The target is a STAS/SEC14 domain-containing protein from Cytophagales.

Target sequence: MTKELINPFGRVYLSIKEDSQNRLIYVNWMGYLTEENVKTGAKAYTQALADAGYNCVLNDTRLIIGSWDHSMDWVINEWAPSAAKAGLKRFAMLANPESFGESSASTFLNQLKSFEAKSFDNLETAKKWLAAYSTVK

Starting nanobody, numbered sequentially along the chain: QVQLVESGGGLVRPGGSLRLSCAASGSIFSDLSVGWYRQAPGKQRELVARITSSGTTYYADSVKGRFTISRDNAKNAVYLQMNSLKPEDTAVYYCNAQDFYYDLREYWGQGTQVTVSS

Predicted structure:
């Protein structure tokens, strides 16, 4: 399963893939993100996680331009508890060092209480960390 | 890896119609988001229409209601039906296919000329 979400200008801002080989939902954010983009995207991939019966998300933020701090309260207080109820157990965040996206990721990880989450700057280390948890069914 | 070939361009009078085709080689076409871009002389390339891998469509305001994008994954093809053509639609039209998973893989066709002239 794959899905792309587009903004009103026709540009893809989020891609969602069910990665059956690694039993995770892979998401890739890109460009400038509005609050509406974050809410719509997070709900969509949380549904994909629940539908797949997986417990791991690889959240790729390396292509985000600017910060996503505008959505922090909603992500922490509304999305994260609902994602945990949907089965999310481990959440790996990919971020570029020295980026605004990394700053947002650090803020998120410091406040998060709903599930285990960790930041990575390397795809393979993120996948390895998630593989230690992944439920085989 | 993916090769894109556009066809269907040509010369047409104002008010006429053309159907552009973008045929792909390669096994991953169904996972790709496909966009039609156009570039008029002296102008920057602009997105005209997009169809995502899941079938969601986008149209630029300048073509909305006149152009229709569609895809046939069994044929590895995407089509742009262009109706009510205007001189302002004159451009080279390019097919773009993009993979947004793990890395960005982007493919461009060679372009096809559309000329709308009386």

Every structure and every verdict on binding here comes from computation, not from experiment.

## Mutant 1: Y58W

Problem: With the starting nanobody as parent, what does Y58W in CDR2 do?

Solution: Predicted affinity is about unchanged, and the parent stays. Tyr58 rests against Phe9 and Gly10 in a target loop. Tryptophan keeps those contacts and hydrogen-bonds to the backbone of target Pro8. Elsewhere, binder Thr52 and Phe100 gain packing, but Phe100 loses a backbone hydrogen bond to target Ser15, so gains and losses may cancel.

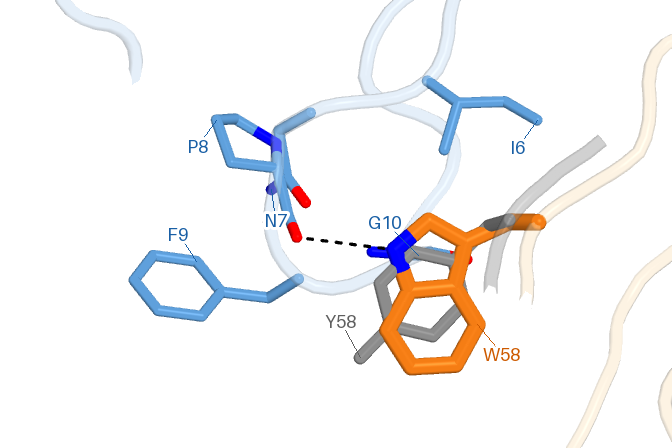
Y58W beside target Pro8, Phe9 and Gly10, with the old side chain gray, the new one orange and target residues blue. In every panel, a dashed line is a polar contact in that particular model; the text counts only contacts that most of the models share.

## Mutant 2: Y101I

Problem: How does the nanobody fare with Y101I in CDR3?

Solution: It is far less likely to bind, by the model, and is dropped. Tyr101 lies across target Thr2, Ser15, Ile16, Lys17 and Tyr26, and hydrogen-bonds to Glu4 and the Lys3 backbone. With isoleucine, no reliable binding arrangement emerges. A short, branched hydrocarbon probably cannot replace the ring's reach or its hydroxyl.

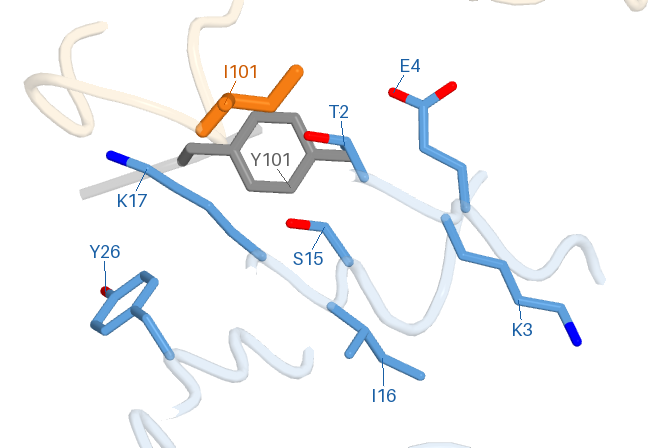
Y101I with target Glu4, Ser15, Lys17 and Tyr26.

## Mutant 3: Y101H

Problem: What happens with Y101H at the same position?

Solution: This mutant comes out far behind in the prediction and is discarded, again without a trustworthy placement on the target. Histidine is aromatic and can form hydrogen bonds, but it is smaller than tyrosine. Together with the isoleucine result, this suggests that spanning the target's strands takes tyrosine's length and shape.

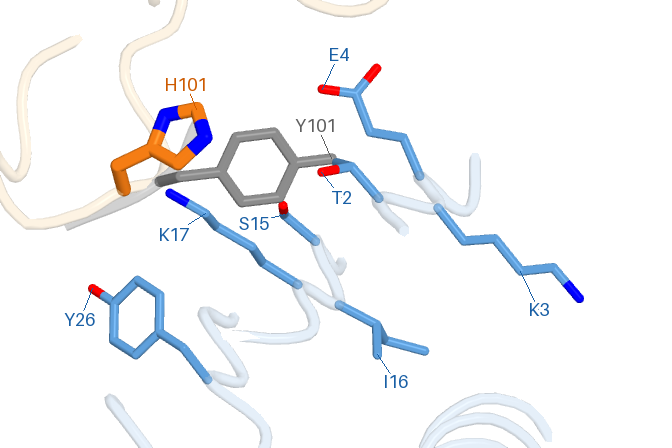
Y101H with target Thr2, Glu4, Lys17 and Tyr26.

## Mutant 4: S54D

Problem: S54D puts a negative charge in CDR2. What is the effect?

Solution: Predicted affinity rises, and this mutant becomes the parent. Ser54 only grazes target Thr2, Lys3 and Glu4, whereas Asp54 settles against Lys3. That positive neighbor may suit the carboxylate, although no salt bridge appears and the like-charged Glu4 is close.

Binder Phe100 gains packing with target Glu4 and Ser15, while hydrogen bonds from binder Ser53, Phe100 and Tyr101 to target Thr2, Ser15 and Glu4, respectively, disappear. These mixed changes only partly explain the gain.

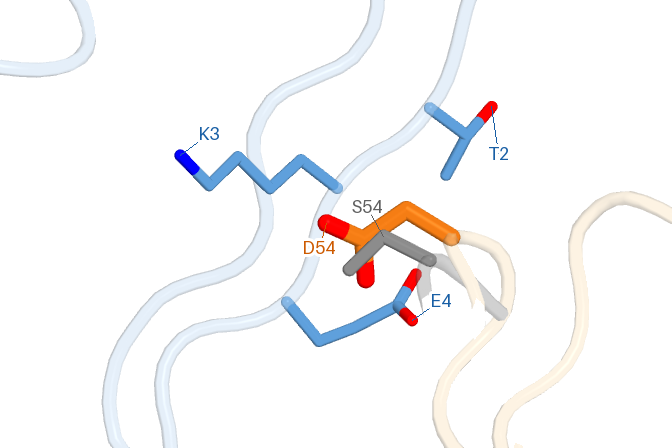
S54D next to target Thr2, Lys3 and Glu4.

## Mutant 5: F100T

Problem: What follows from F100T in CDR3 of the S54D parent?

Solution: The substitution is predicted to be very harmful and is not kept. Phe100 covers target Glu4, Val12, Ser15 and Met30, and its backbone hydrogen-bonds to Asn28. The model cannot dock the threonine version with confidence. A small polar side chain would presumably leave the greasy Val12 and Met30 poorly covered.

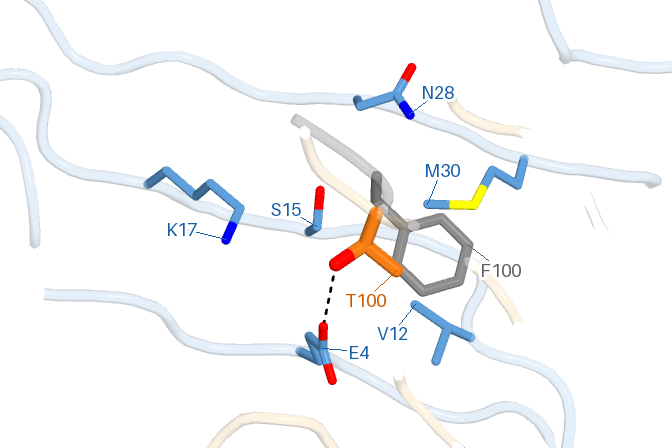
F100T among target Val12, Ser15, Asn28 and Met30.

## Mutant 6: Y58W

Problem: How does Y58W perform when the parent carries Asp54?

Solution: The mutant is more likely to bind, by the model, so S54D + Y58W becomes the parent. Tyrosine contacts target Phe9 and Gly10. The broader tryptophan also covers Ile6 and Pro8 and hydrogen-bonds to the Pro8 backbone. The added Ile6 and Pro8 packing, absent in Mutant 1, may explain why the same substitution helps in this background.

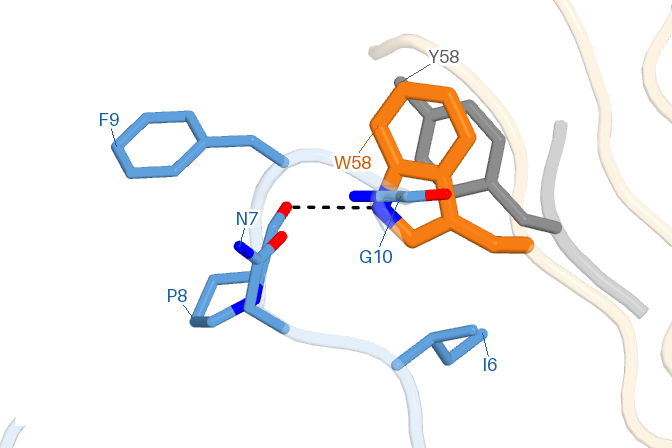
Y58W along target Ile6, Pro8, Phe9 and Gly10.

## Mutant 7: F100K

Problem: What does a positive charge do when F100K brings it into CDR3?

Solution: Predicted affinity falls sharply, and the parent is retained. Lys100 still touches target Val12 and Met30 and keeps the backbone hydrogen bond to Asn28, but loses phenylalanine's contacts with Glu4 and Ser15. Binder Ser53 also loses a hydrogen bond to the target Thr2 backbone. A thin, charged chain seems a poor replacement for a broad ring on this partly hydrophobic patch.

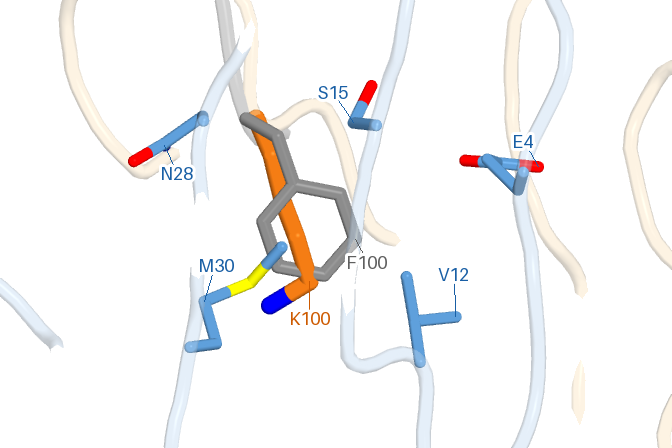
F100K with target Glu4, Val12, Ser15 and Met30.

## Mutant 8: D103G

Problem: D103G removes a CDR3 side chain entirely. How does the mutant compare?

Solution: It comes out ahead in the prediction, making S54D + Y58W + D103G the parent. Asp103 has no lasting contact with the target, while the Gly103 backbone hydrogen-bonds to Tyr26 and Asn28 on a target strand. Glycine's small size and flexibility probably let the loop's main chain approach that strand.

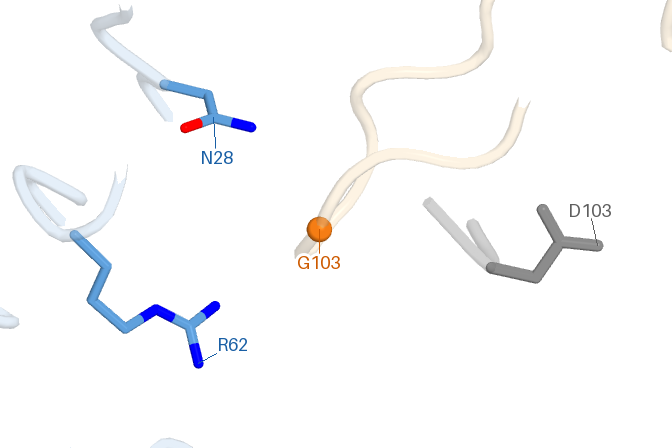
D103G near target Asn28 and Arg62, with the old binder laid onto the new pose.

## Mutant 9: F100W

Problem: What comes of enlarging the ring at position 100 with F100W?

Solution: The substitution is predicted to be harmless but no real help, so Phe100 stays. Tryptophan keeps the contacts with target Val12, Ser15 and Met30 and the backbone hydrogen bond to Asn28. It trades packing with Glu4 for packing with Asn28, and binder Leu104 reaches target Met30. Set against threonine and lysine, this points to a need for a large aromatic surface.

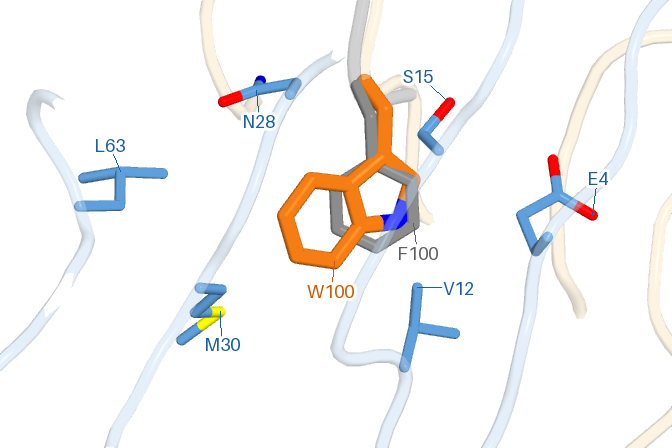
F100W with target Val12, Ser15, Asn28 and Met30.

## Mutant 10: W58Y

Problem: W58Y restores the original CDR2 tyrosine. What happens in the current parent?

Solution: The two come out roughly level in the prediction, and Trp58 is kept. Tyrosine meets target Pro8, Phe9 and Gly10, but lacks tryptophan's Ile6 contact and hydrogen bond to the Pro8 backbone. With Gly103 present, these extras seem to matter little. Tryptophan's advantage appears to depend on the rest of the binder.

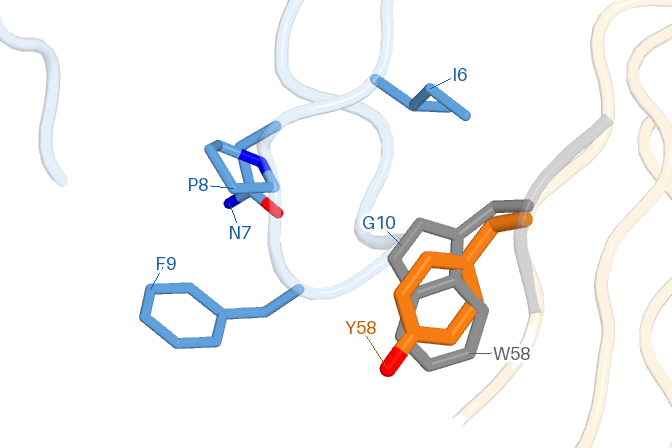
W58Y beside target Ile6, Pro8, Phe9 and Gly10.

## Mutant 11: Y102V

Problem: What is the effect of Y102V in CDR3?

Solution: The mutant is less likely to bind, by the model, and is set aside. Tyr102 hydrogen-bonds to target Asp19 and nestles against Tyr26 and the helix residues Leu123 and Lys127. Valine retains only the Leu123 contact and the backbone hydrogen bond to Tyr26. Losing both the hydroxyl and the ring's coverage is the likely cost.

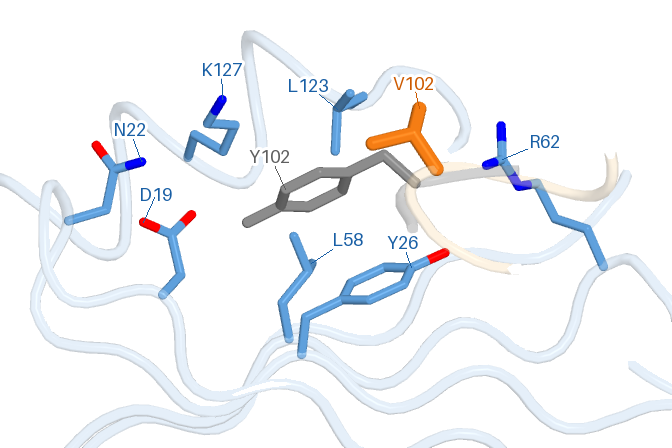
Y102V with target Asp19, Tyr26, Leu123 and Lys127.

## Mutant 12: S53P

Problem: How does CDR2 respond to the rigid ring introduced by S53P?

Solution: Predicted affinity holds about steady, and the parent is unchanged. Ser53 hydrogen-bonds to target Glu4 through both side chain and backbone, while proline simply leans on Thr2 and Glu4. Neighbors appear to compensate: binder Ser33 switches from touching Glu4 to hydrogen-bonding with it, and Asp54 bonds to the Glu4 backbone and no longer sits close to its charge.

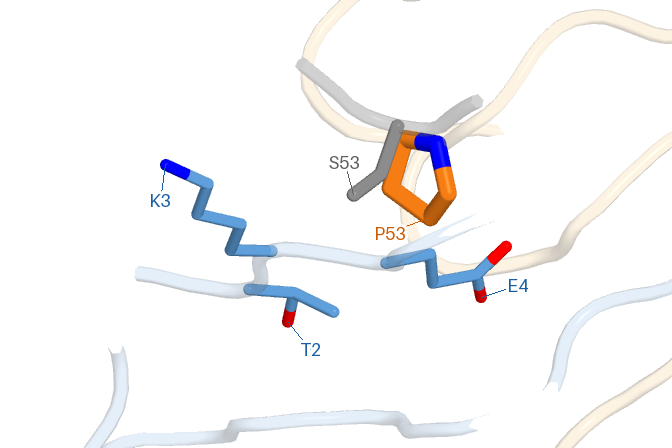
S53P next to target Thr2, Lys3 and Glu4.

## Mutant 13: S53Y

Problem: What does the bulkier S53Y do at the same site?

Solution: Predicted affinity falls, so Ser53 stays. Tyrosine contacts target Thr2 and keeps the backbone hydrogen bond to Glu4, but the side-chain bond is gone. In CDR1, binder Asp31 loses its salt bridge with target Lys17, and Ser33 loses contact with Glu4. Unlike compact proline, the large ring may disturb neighboring residues without prompting replacement bonds.

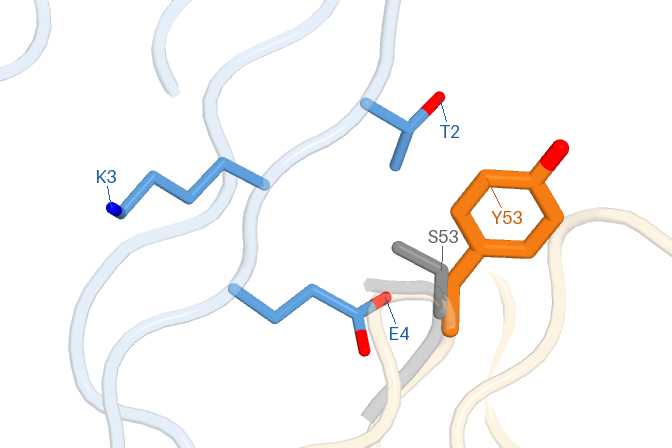
S53Y next to target Thr2, Lys3 and Glu4.

## Mutant 14: R50Y

Problem: R50Y exchanges a CDR2 charge for an aromatic ring. What results?

Solution: The substitution is predicted to be about neutral and is not adopted. Arg50 hydrogen-bonds to the backbone of target Gly10, whereas tyrosine lies against Ile6 and Val12. Binder Ser33 trades packing for a hydrogen bond with target Glu4, and Trp58 loses its packing with target Pro8. The new hydrophobic contact seems roughly to offset the losses.

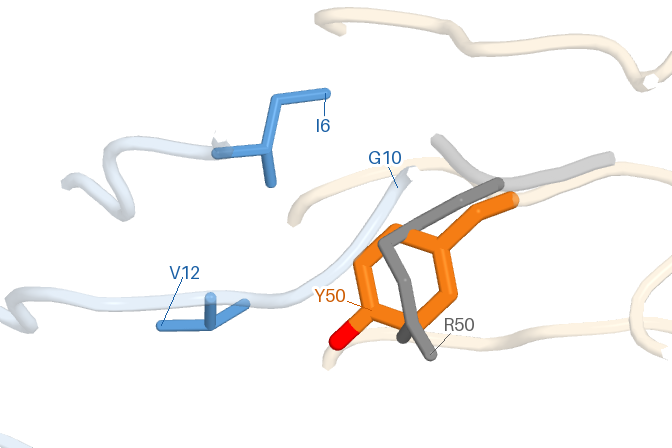
R50Y with target Ile6, Gly10 and Val12.

## Mutant 15: T56G

Problem: What happens when T56G strips a side chain from CDR2?

Solution: The mutant is about as likely to bind as the parent, by the model, and Thr56 remains. Threonine touches target Ile6, while glycine makes no persistent contact. That touch is probably dispensable, perhaps because binder Trp58 also covers Ile6.

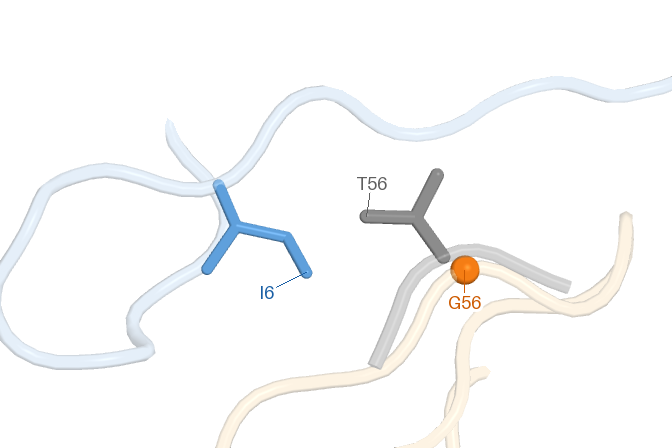
T56G beside target Ile6.

## Mutant 16: Y102R

Problem: How does the long, positive side chain of Y102R fare in CDR3?

Solution: This mutant comes out behind in the prediction and is not carried forward. Tyrosine's contacts with target Asp19, Tyr26, Leu123 and Lys127 all vanish. Arginine forms no salt bridge with Asp19 and instead lies near the like-charged target Lys17. Repulsion may contribute, but uncharged valine also falls behind, so loss of tyrosine's fit is the likelier shared cause.

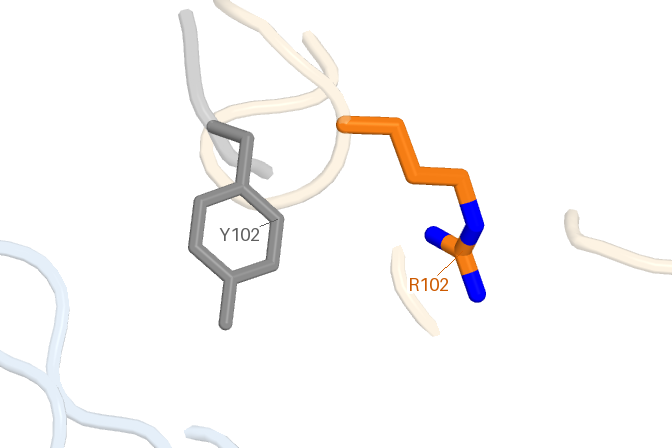
Y102R with the old binder laid onto the new pose and no target residue close enough to be drawn.

## Mutant 17: R50N

Problem: What does the shorter, uncharged side chain of R50N do in CDR2?

Solution: Predicted affinity is essentially unchanged, and the parent stands. Asparagine makes the same hydrogen bond to the target Gly10 backbone as arginine. Binder Thr52 gains contact with target Ile6, while Ser33 loses contact with Glu4. Since tyrosine is also tolerated, neither the charge nor this bond appears essential.

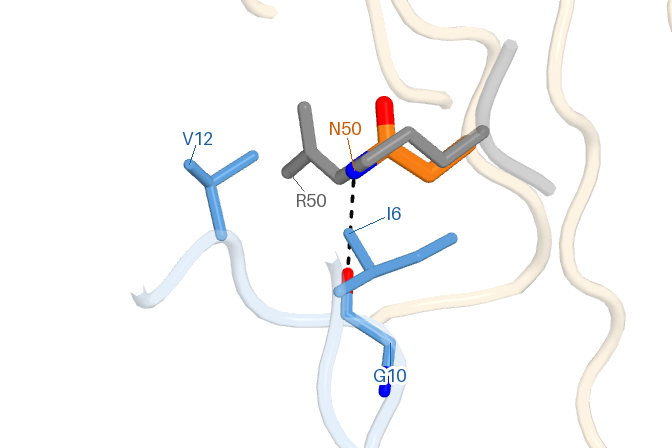
R50N with target Ile6, Gly10 and Val12.

## What the target wants

The best design is S54D + Y58W + D103G. It comes out far ahead of the starting nanobody in the prediction, with a confidently modelled interface.

Final sequence: QVQLVESGGGLVRPGGSLRLSCAASGSIFSDLSVGWYRQAPGKQRELVARITSDGTTWYADSVKGRFTISRDNAKNAVYLQMNSLKPEDTAVYYCNAQDFYYGLREYWGQGTQVTVSS

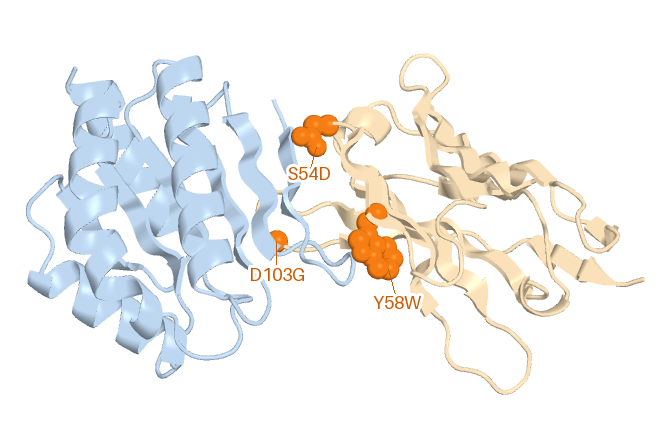
The final complex, with the target pale blue, the binder pale orange and the side chains that differ from the start as orange spheres.

The predictions favor an aromatic CDR3 core. Binder position 100 wants phenylalanine or tryptophan over target Val12 and Met30. Position 101 wants tyrosine, which in the final design rests on target Lys17 and Tyr26 and hydrogen-bonds to Asp19. Position 102 also wants tyrosine, reaching target Asp19, Tyr26, Leu123 and Lys127. Glycine is favored at 103, where the backbone bonds to target Tyr26 and Asn28.

In CDR2, the predictions favor aspartate at 54 beside target Lys3 and a compact residue at 53 beside Glu4. Either ring tried at 58 suits the target's Pro8–Gly10 loop, with tryptophan ahead in only one background. Positions 50 and 56 tolerate the changes tried. The model disfavors bulk at 53 and, above all, smaller or charged replacements for the aromatic residues at 100 to 102.